User: The target is an RRM domain-containing protein from Coemansia, and the binder is a 94-residue minibinder.

Target: MNAVRTQALRSAHHSKTITVKHNIDGVTNMSESLALLGHLKKFGTLVSFRFMRDPLTQERTGLAFASYMHFDDVNKAVSSRRQIVSGLQAPFNSIEVANFIESPNSNA

Starting design: MSLEEIIREMFSPEEVEFLLRNKDKVREKLKRKGGRYFSGLSDEQADTFIILVLSPPKVAARIFAGFDEEEVLEALAVFHRLGKEFYEREMRRQ

Modelled complex:
Amino acid sequence: MNAVRTQALRSAHHSKTITVKHNIDGVTNMSESLALLGHLKKFGTLVSFRFMRDPLTQERTGLAFASYMHFDDVNKAVSSRRQIVSGLQAPFNSIEVANFIESPNSNA
Amino acid sequence: MSLEEIIREMFSPEEVEFLLRNKDKVREKLKRKGGRYFSGLSDEQADTFIILVLSPPKVAARIFAGFDEEEVLEALAVFHRLGKEFYEREMRRQ
Repeated sequence: MNAVRTQALRSAHHSKTITVKHNIDGVTNMSESLALLGHLKKFGTLVSFRFMRDPLTQERTGLAFASYMHFDDVNKAVSSRRQIVSGLQAPFNSIEVANFIESPNSNA
Repeated sequence: MSLEEIIREMFSPEEVEFLLRNKDKVREKLKRKGGRYFSGLSDEQADTFIILVLSPPKVAARIFAGFDEEEVLEALAVFHRLGKEFYEREMRRQ
């Protein structure tokens, strides 16, 4: 494993994507999805957003992915791990935000 | 037709500019007349929708692809109708 190459891949990986862990019972319709999206837009310019679904059951997993245009946007978003989304109903209005991290590259 | 093509064809660049310039009035019309998807939205939620739909179509399509497809298509159809009505009405007042 080349440590320099692995470090460069990790840096590129952290650049623009976050994971958004949320309560599936709190984000069930367009109104609630817009509340979540509006919250995430406060940190910067969103380029993409996607709810993760189990491919076998098609059920939501409570995880979503958001990509920003700029590194600084991501840094603002992840500066607070737990966040409250206005427009979502308690107790389902809490999310957890973190940098997107893929598995470390090992021997293929 | 892809979601990107649908969004691109909803409004001309002139219409997009006009709707964004008049976003507050568009928001009030959407909240008042937009039916079940829009009647309960906060101002912030409605603004988020308007800004997104009127964003570059490729960006809008990527974001909406993460939402429920049936809800997105119905909401886009409603916004298309109300946005055209708003534009045409305001043009008559000039």

How does this design sit?

Expert: The binder's Leu41, Gln45, Thr48 and Phe49 lie along the target helix spanning Met30 to Lys42. Its Arg62 and Ile63 meet the target strand around Ser48, its Phe67 reaches both helix and strand, and its sixth helix covers the target's Met30. All structures and effects on binding here are computed, not measured in a laboratory.

User: In binder helix 4, Gln45 hydrogen-bonds to target Ser31, and Thr48 touches target Leu37, Gly38 and Lys41. In helix 5, Arg62 meets target Ser48. Would one expect Q45M/T48W/R62I to bind less well than the parent sequence, the best design so far?

Expert: Yes, much weaker binding is expected, with no reliable placement on the target. Lost hydrogen bonding or tryptophan's bulk could be responsible.

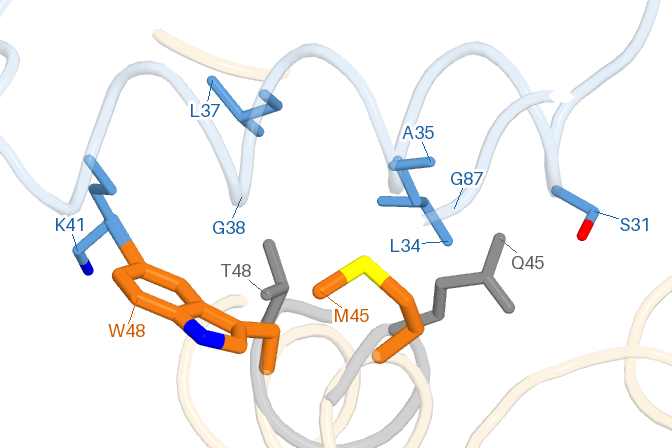
Q45M/T48W near target Ser31, Leu34 and Lys41, with old side chains gray, new ones orange and target residues blue. In every panel, a dashed line is a polar contact in that particular model; the text goes by what most predictions agree on, which may be fewer bonds.

User: Binder Gln45 also rests against target Leu34 and Ala35. Is Q45D bad news for binding?

Expert: Yes, predictions make it very bad news, and the pose becomes uncertain. Aspartate may be too short to reach target Ser31, and it puts a charge beside a nonpolar patch.

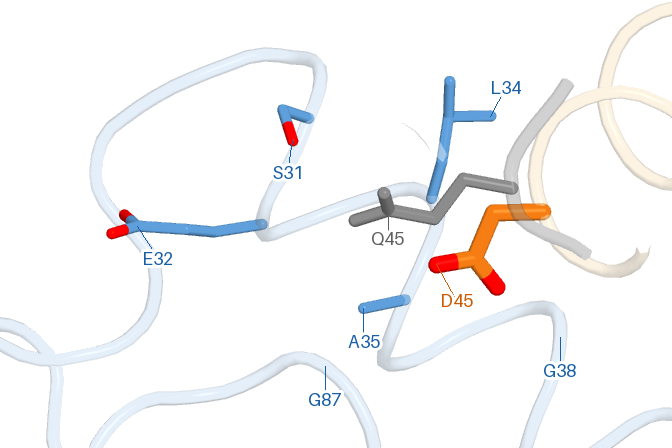
Q45D near target Ser31, Glu32, Leu34 and Ala35.

User: Binder Leu41, in a loop, touches target Ser31 and Leu34, while Ile63 touches target Leu37, Leu46, Val47 and Ser48. Is L41F/I63V a gain-of-affinity mutant?

Expert: No, it reduces predicted affinity. No dependable pose emerges. Valine may underfill the space between the target's helix and strand, though the changes cannot be separated here.

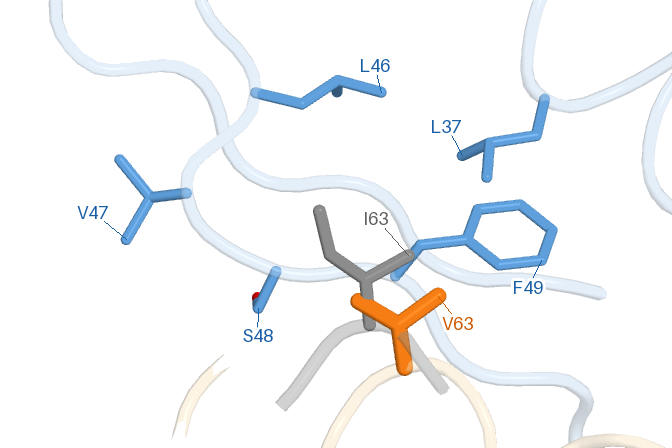
I63V near target Leu37, Val47 and Ser48.

User: At that same helix-strand junction, does binding get worse or better with I63F alone?

Expert: Worse, the predictions suggest. The ring reaches target Phe49 but gives up target Leu46 and Val47, while binder Phe67 trades target Leu37 for Phe51. In this background, the rearrangement apparently costs more than it returns.

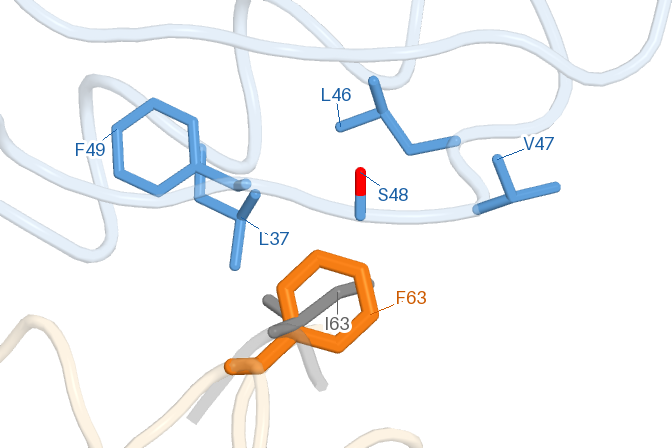
I63F near target Leu37, Ser48 and Phe49.

User: Binder Glu71, in helix 6, touches target Asn29 and hydrogen-bonds to the target's Met30 backbone. Does I63F/E71D strengthen or weaken the complex?

Expert: It weakens the modelled complex. Binder Phe63 keeps isoleucine's partners and adds target Phe49, but Asp71 only grazes target Met30. The shorter acid probably cannot reach the backbone.

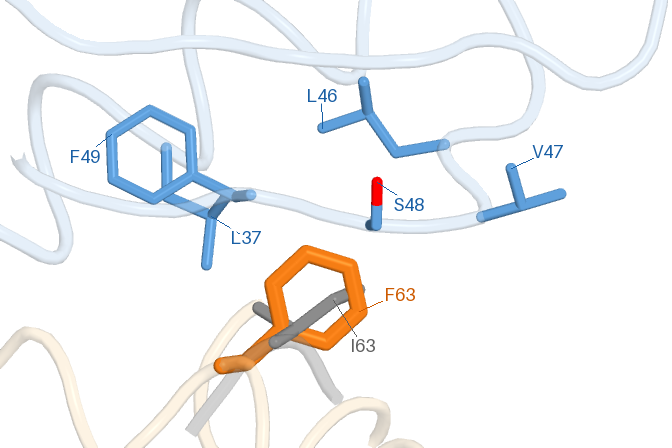
I63F, within I63F/E71D, near target Leu37, Leu46 and Phe49.

User: In binder helix 5, Val59 brushes target Leu46 and Val47, and Gly66 skims target Phe49 through Phe51. Is V59I/G66L tolerated without loss of affinity?

Expert: No, predicted affinity falls sharply, and the binder has no settled position. Leucine may crowd the strand where glycine leaves room.

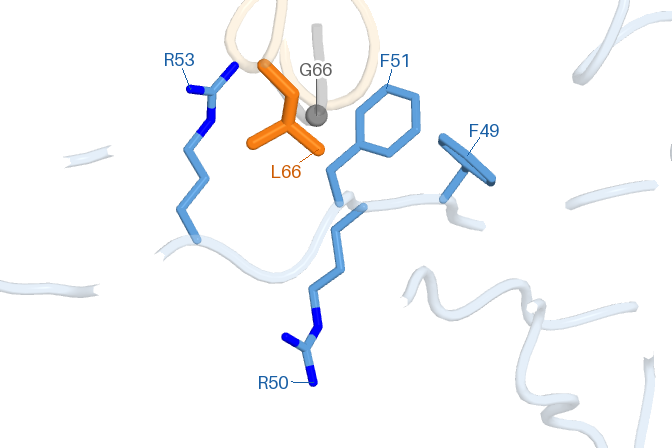
G66L near target Phe49, Arg50, Phe51 and Arg53.

User: Binder Leu41 rests on target Leu34, while Glu44 and Ile51, in helix 4, lightly touch target Lys42 and Lys41 respectively. Is L41A/E44D/I51V expected to bind less well than the parent sequence?

Expert: Yes, weaker binding is predicted. The placement is unreliable, but every change shortens a side chain, plausibly withdrawing it from the target helix.

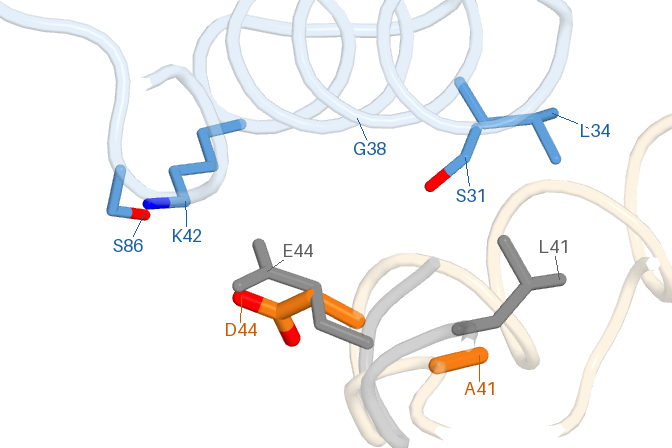
L41A/E44D near target Ser31, Leu34 and Lys42.

User: L41Y/L52F/F67S also replaces binder Leu41, along with Leu52, which grazes target Leu37, and loop residue Phe67, which nestles among target Met30, Ser33, Leu34, Leu37 and Phe49. Is that bad news?

Expert: Yes, very bad news for predicted binding, with no convincing pose. Serine cannot fill a ring's hydrophobic space, which is a likely contributor.

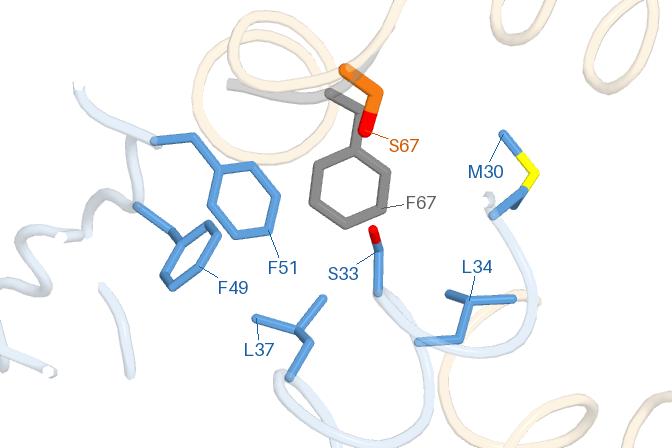
F67S, laid onto the parent sequence's pose, near target Met30, Leu34 and Phe49.

User: Binder Val59, Arg62 and Ile63 face target Leu46 through Ser48. Does V59N/R62E/I63W gain affinity?

Expert: No, computed affinity drops greatly, leaving the contacts unresolved. Tryptophan may be too large for the junction, and asparagine may suit its nonpolar edge poorly.

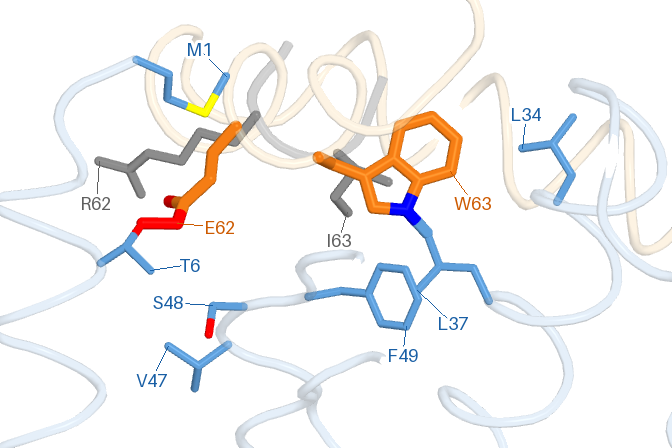
R62E/I63W near target Leu37, Val47, Ser48 and Phe49.

User: Does binding get worse or better with E71D alone, shortening the binder side chain that bonds to target Met30?

Expert: Worse is the prediction, and the pose is uncertain. Since the charge is unchanged, glutamate's reach seems to matter in this parent sequence.

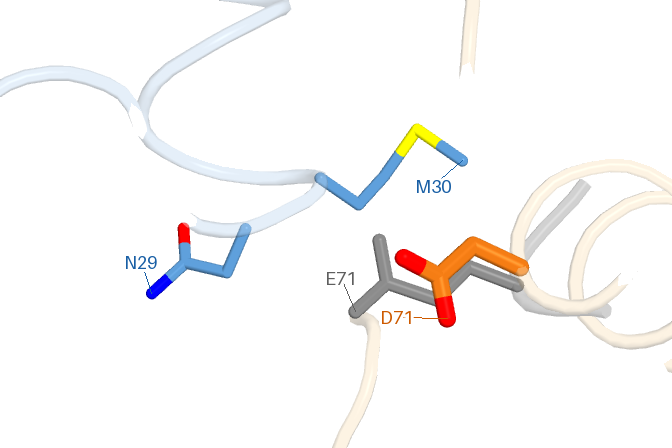
E71D near target Asn29 and Met30.

User: Binder Leu41 contacts target Leu34, Ile63 contacts target Leu37 and the strand, and Gly66 skims target Arg50. Does L41M/I63D/G66K strengthen or weaken the complex?

Expert: It greatly weakens the predicted complex, which has no clear arrangement. Aspartate would bury a charge among hydrophobic residues, and lysine might repel target Arg50. The starting design remains the parent sequence.

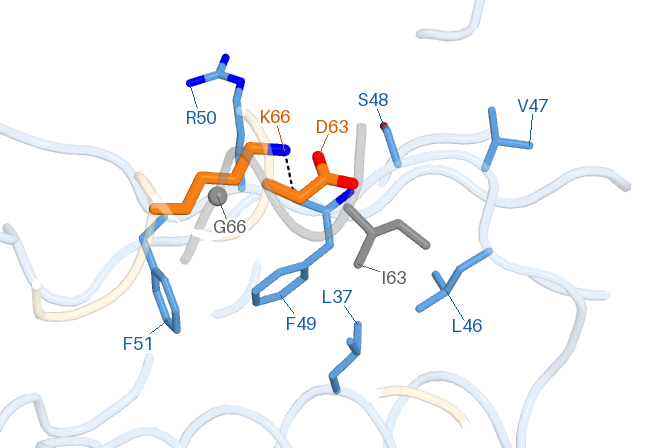
I63D/G66K near target Leu37, Phe49 and Arg50.

User: Binder Leu41 lies against target Ser31 and Leu34, and Ile51 hardly reaches target Lys41. Is L41F/I51E tolerated without loss of affinity?

Expert: Yes, and predicted affinity even improves. Binder Phe41 keeps leucine's partners, and Glu51 forms a salt bridge with target Lys41. Binder Val59 also settles against target Val47, and Ile63 against target Phe49. Charge pairing and a broader nonpolar face could both help. This mutant becomes the parent sequence.

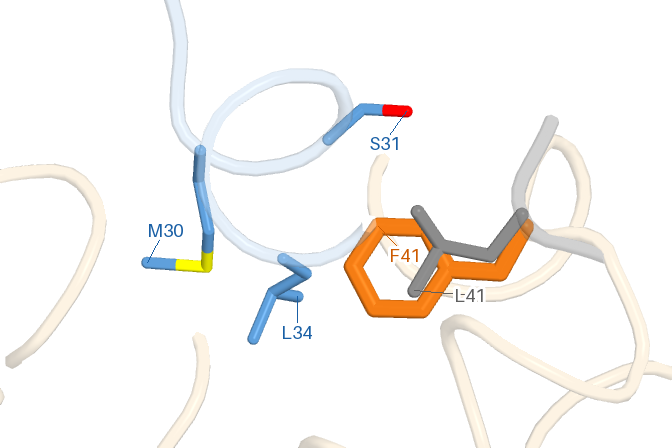
L41F near target Met30, Ser31 and Leu34.

User: Binder Arg62 now just brushes the target strand, while Phe67 contacts target Met30, Ser33, Leu34 and Leu37. Would one expect R62Y/F67Y to bind less well?

Expert: Yes, far weaker binding is expected, without a trustworthy pose. A hydroxyl may fit badly in the largely nonpolar site around binder position 67, though the other tyrosine could also interfere.

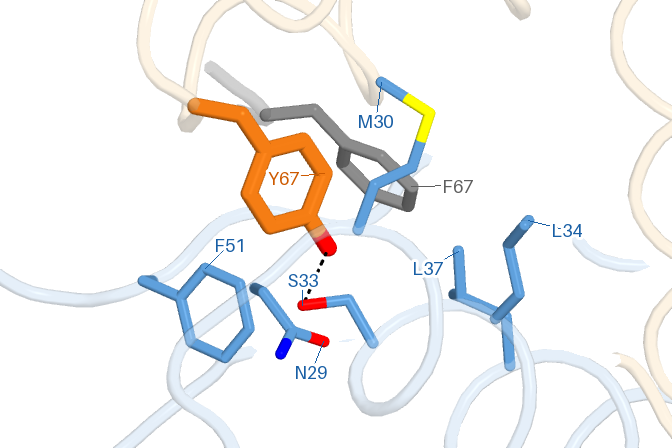
F67Y near target Met30, Ser33, Leu34 and Phe51.

User: E51K/F67H replaces that same ring and the binder glutamate paired with target Lys41. Is it bad news for binding?

Expert: Yes, the predicted loss is large, and the binder cannot be placed reliably. Lysine would turn attraction into repulsion, and histidine is smaller and more polar than phenylalanine. Either could hurt.

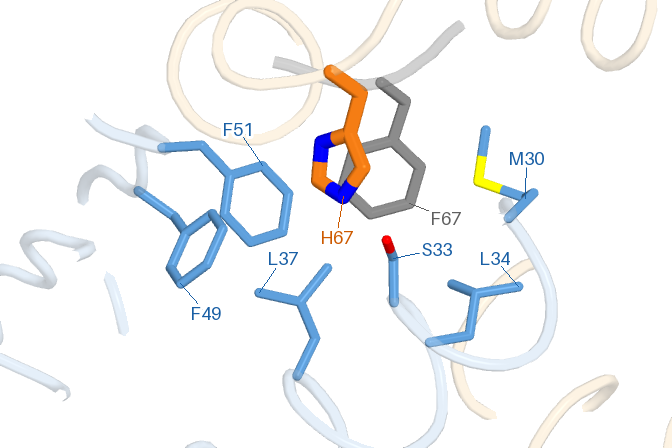
F67H near target Met30, Leu34, Leu37 and Phe49.

User: Binder Lys33, in helix 2, has no lasting target contact. Thr48 touches target Leu37, Gly38 and Lys41, and Ile63 touches target Leu37, Ser48 and Phe49. Is K33H/T48V/I63F a gain-of-affinity mutant?

Expert: Yes, computed affinity improves, making this the parent sequence. Binder His33 still has no steady partner, Val48 reaches target Leu34, and Phe63 adds target Leu46 and Val47. The binder's Gly66 backbone bonds to target Arg53, although its Glu51 salt bridge and some packing by its Val59 and Phe67 disappear. Since I63F alone is unfavorable in the starting design, the ring's value probably depends on its surroundings, perhaps including the more hydrophobic binder Val48.

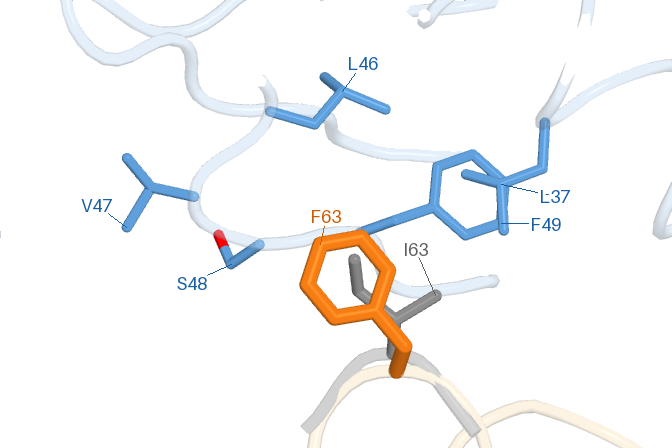
I63F, within K33H/T48V/I63F, near target Leu37, Leu46 and Val47.

User: Binder Val48 rests on target Leu34, Leu37 and Lys41, while Glu71 and Val72 hold target Met30. Does binding get worse or better with V48A/E71T/V72A?

Expert: Much worse, according to the predictions. No firm pose remains, and the smaller side chains probably loosen the hold on both ends of the target helix.

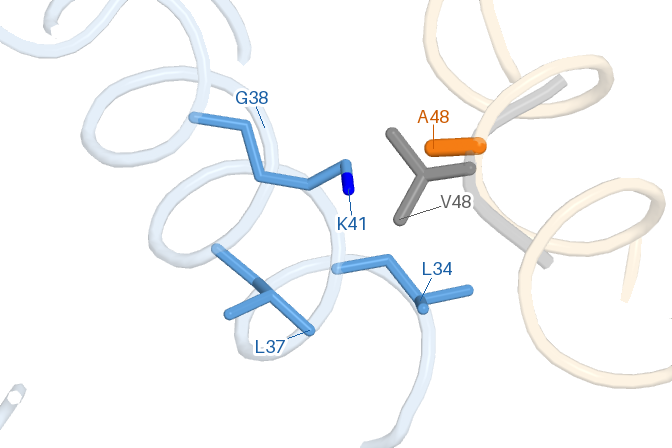
V48A, laid onto the parent sequence's pose, near target Leu34, Leu37 and Lys41.

User: Binder Glu44 now forms a salt bridge with target Lys42, Leu52 grazes target Leu34 and Leu37, and Arg62 bonds to the target's Val47 backbone. Does E44Q/L52V/R62Q strengthen or weaken the complex?

Expert: It weakens the modelled complex severely. Binder Gln44 bonds to the target's Gly38 backbone instead, Val52 loses steady contact, and Gln62 merely brushes target Phe49. Binder Glu51 regains its salt bridge, apparently too little compensation.

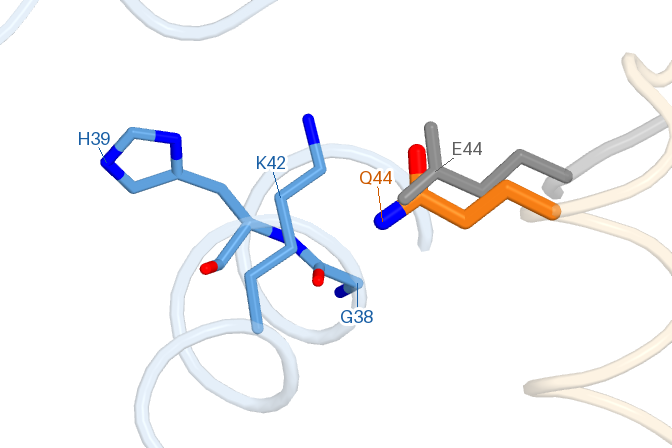
E44Q near target Gly38, His39 and Lys42.

User: Binder Glu44 pairs with target Lys42, and Phe63 spans target Leu37 and Leu46 through Phe49. Is E44S/F63I tolerated without loss of affinity?

Expert: No, predicted affinity is lost. Binder Ser44 finds no stable partner, Ile63 keeps only target Leu37 and Ser48, and Gly66 loses its bond to target Arg53. Both the missing charge pair and the reduced strand coverage may matter.

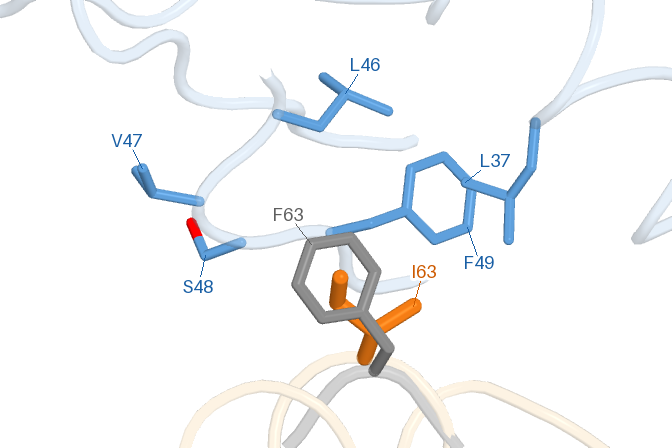
F63I near target Leu37, Ser48 and Phe49.

User: Binder Arg62 hydrogen-bonds to the target's Val47 backbone. Would one expect R62G to bind less well than the parent sequence?

Expert: No, far better binding is predicted, and the change is kept. Binder Gly62 only skims target Phe49 through Phe51, so its own contacts do not explain the gain. Elsewhere, binder Tyr37 and Phe41 close onto target Met30 as binder Phe49 leaves it, and Gln45 exchanges a hydrogen bond to target Ser31 for packing. Removing the long side chain may let the binder seat itself better.

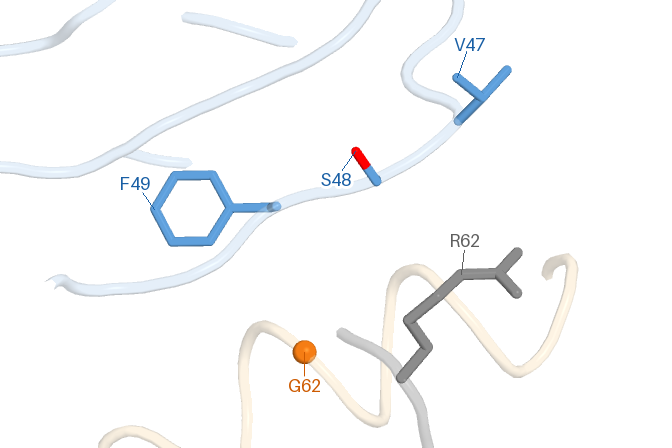
R62G near target Val47, Ser48 and Phe49.

User: Which design is best overall?

Expert: The one carrying K33H/L41F/T48V/I51E/R62G/I63F, which has a confidently modelled interface and is predicted to bind far better than the start.

Final design: MSLEEIIREMFSPEEVEFLLRNKDKVREKLKRHGGRYFSGFSDEQADVFIELVLSPPKVAAGFFAGFDEEEVLEALAVFHRLGKEFYEREMRRQ

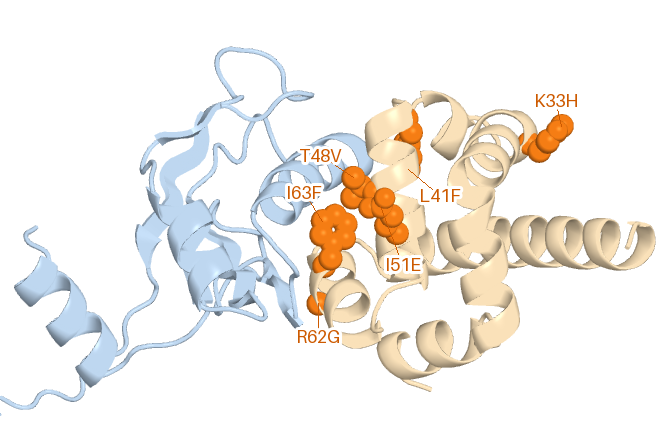
The final complex, with the target pale blue, the binder pale orange and side chains that differ from the start as orange spheres.

User: What does this target want from a binder?

Expert: The predictions favor hydrophobic cover over target Met30, Leu34, Leu37, Phe49 and Phe51. The binder supplies it with rings at Tyr37, Phe41, Phe49, Phe63, Phe64 and Phe67, supported by its aliphatic Val48 and Leu52. The benefit of binder Phe63 appears to depend on its background.

Around that core, they favor binder Gln45 bonding to the target's Ser31 backbone, and binder Glu44 and Glu51 pairing with target Lys42 and Lys41. Glycine at binder position 62 is the only gain traced to a single change. In that design, binder helix 5 uses its backbone to hydrogen-bond with target Phe49, Arg53 and Arg60.

They disfavor aspartate at binder positions 45 and 71, each tested alone in the starting design. Combined changes also suggest avoiding polar replacements for binder Phe67, aspartate or tryptophan at 63, large side chains at 66, tryptophan or alanine at 48, and removal of the acids facing the target's lysines.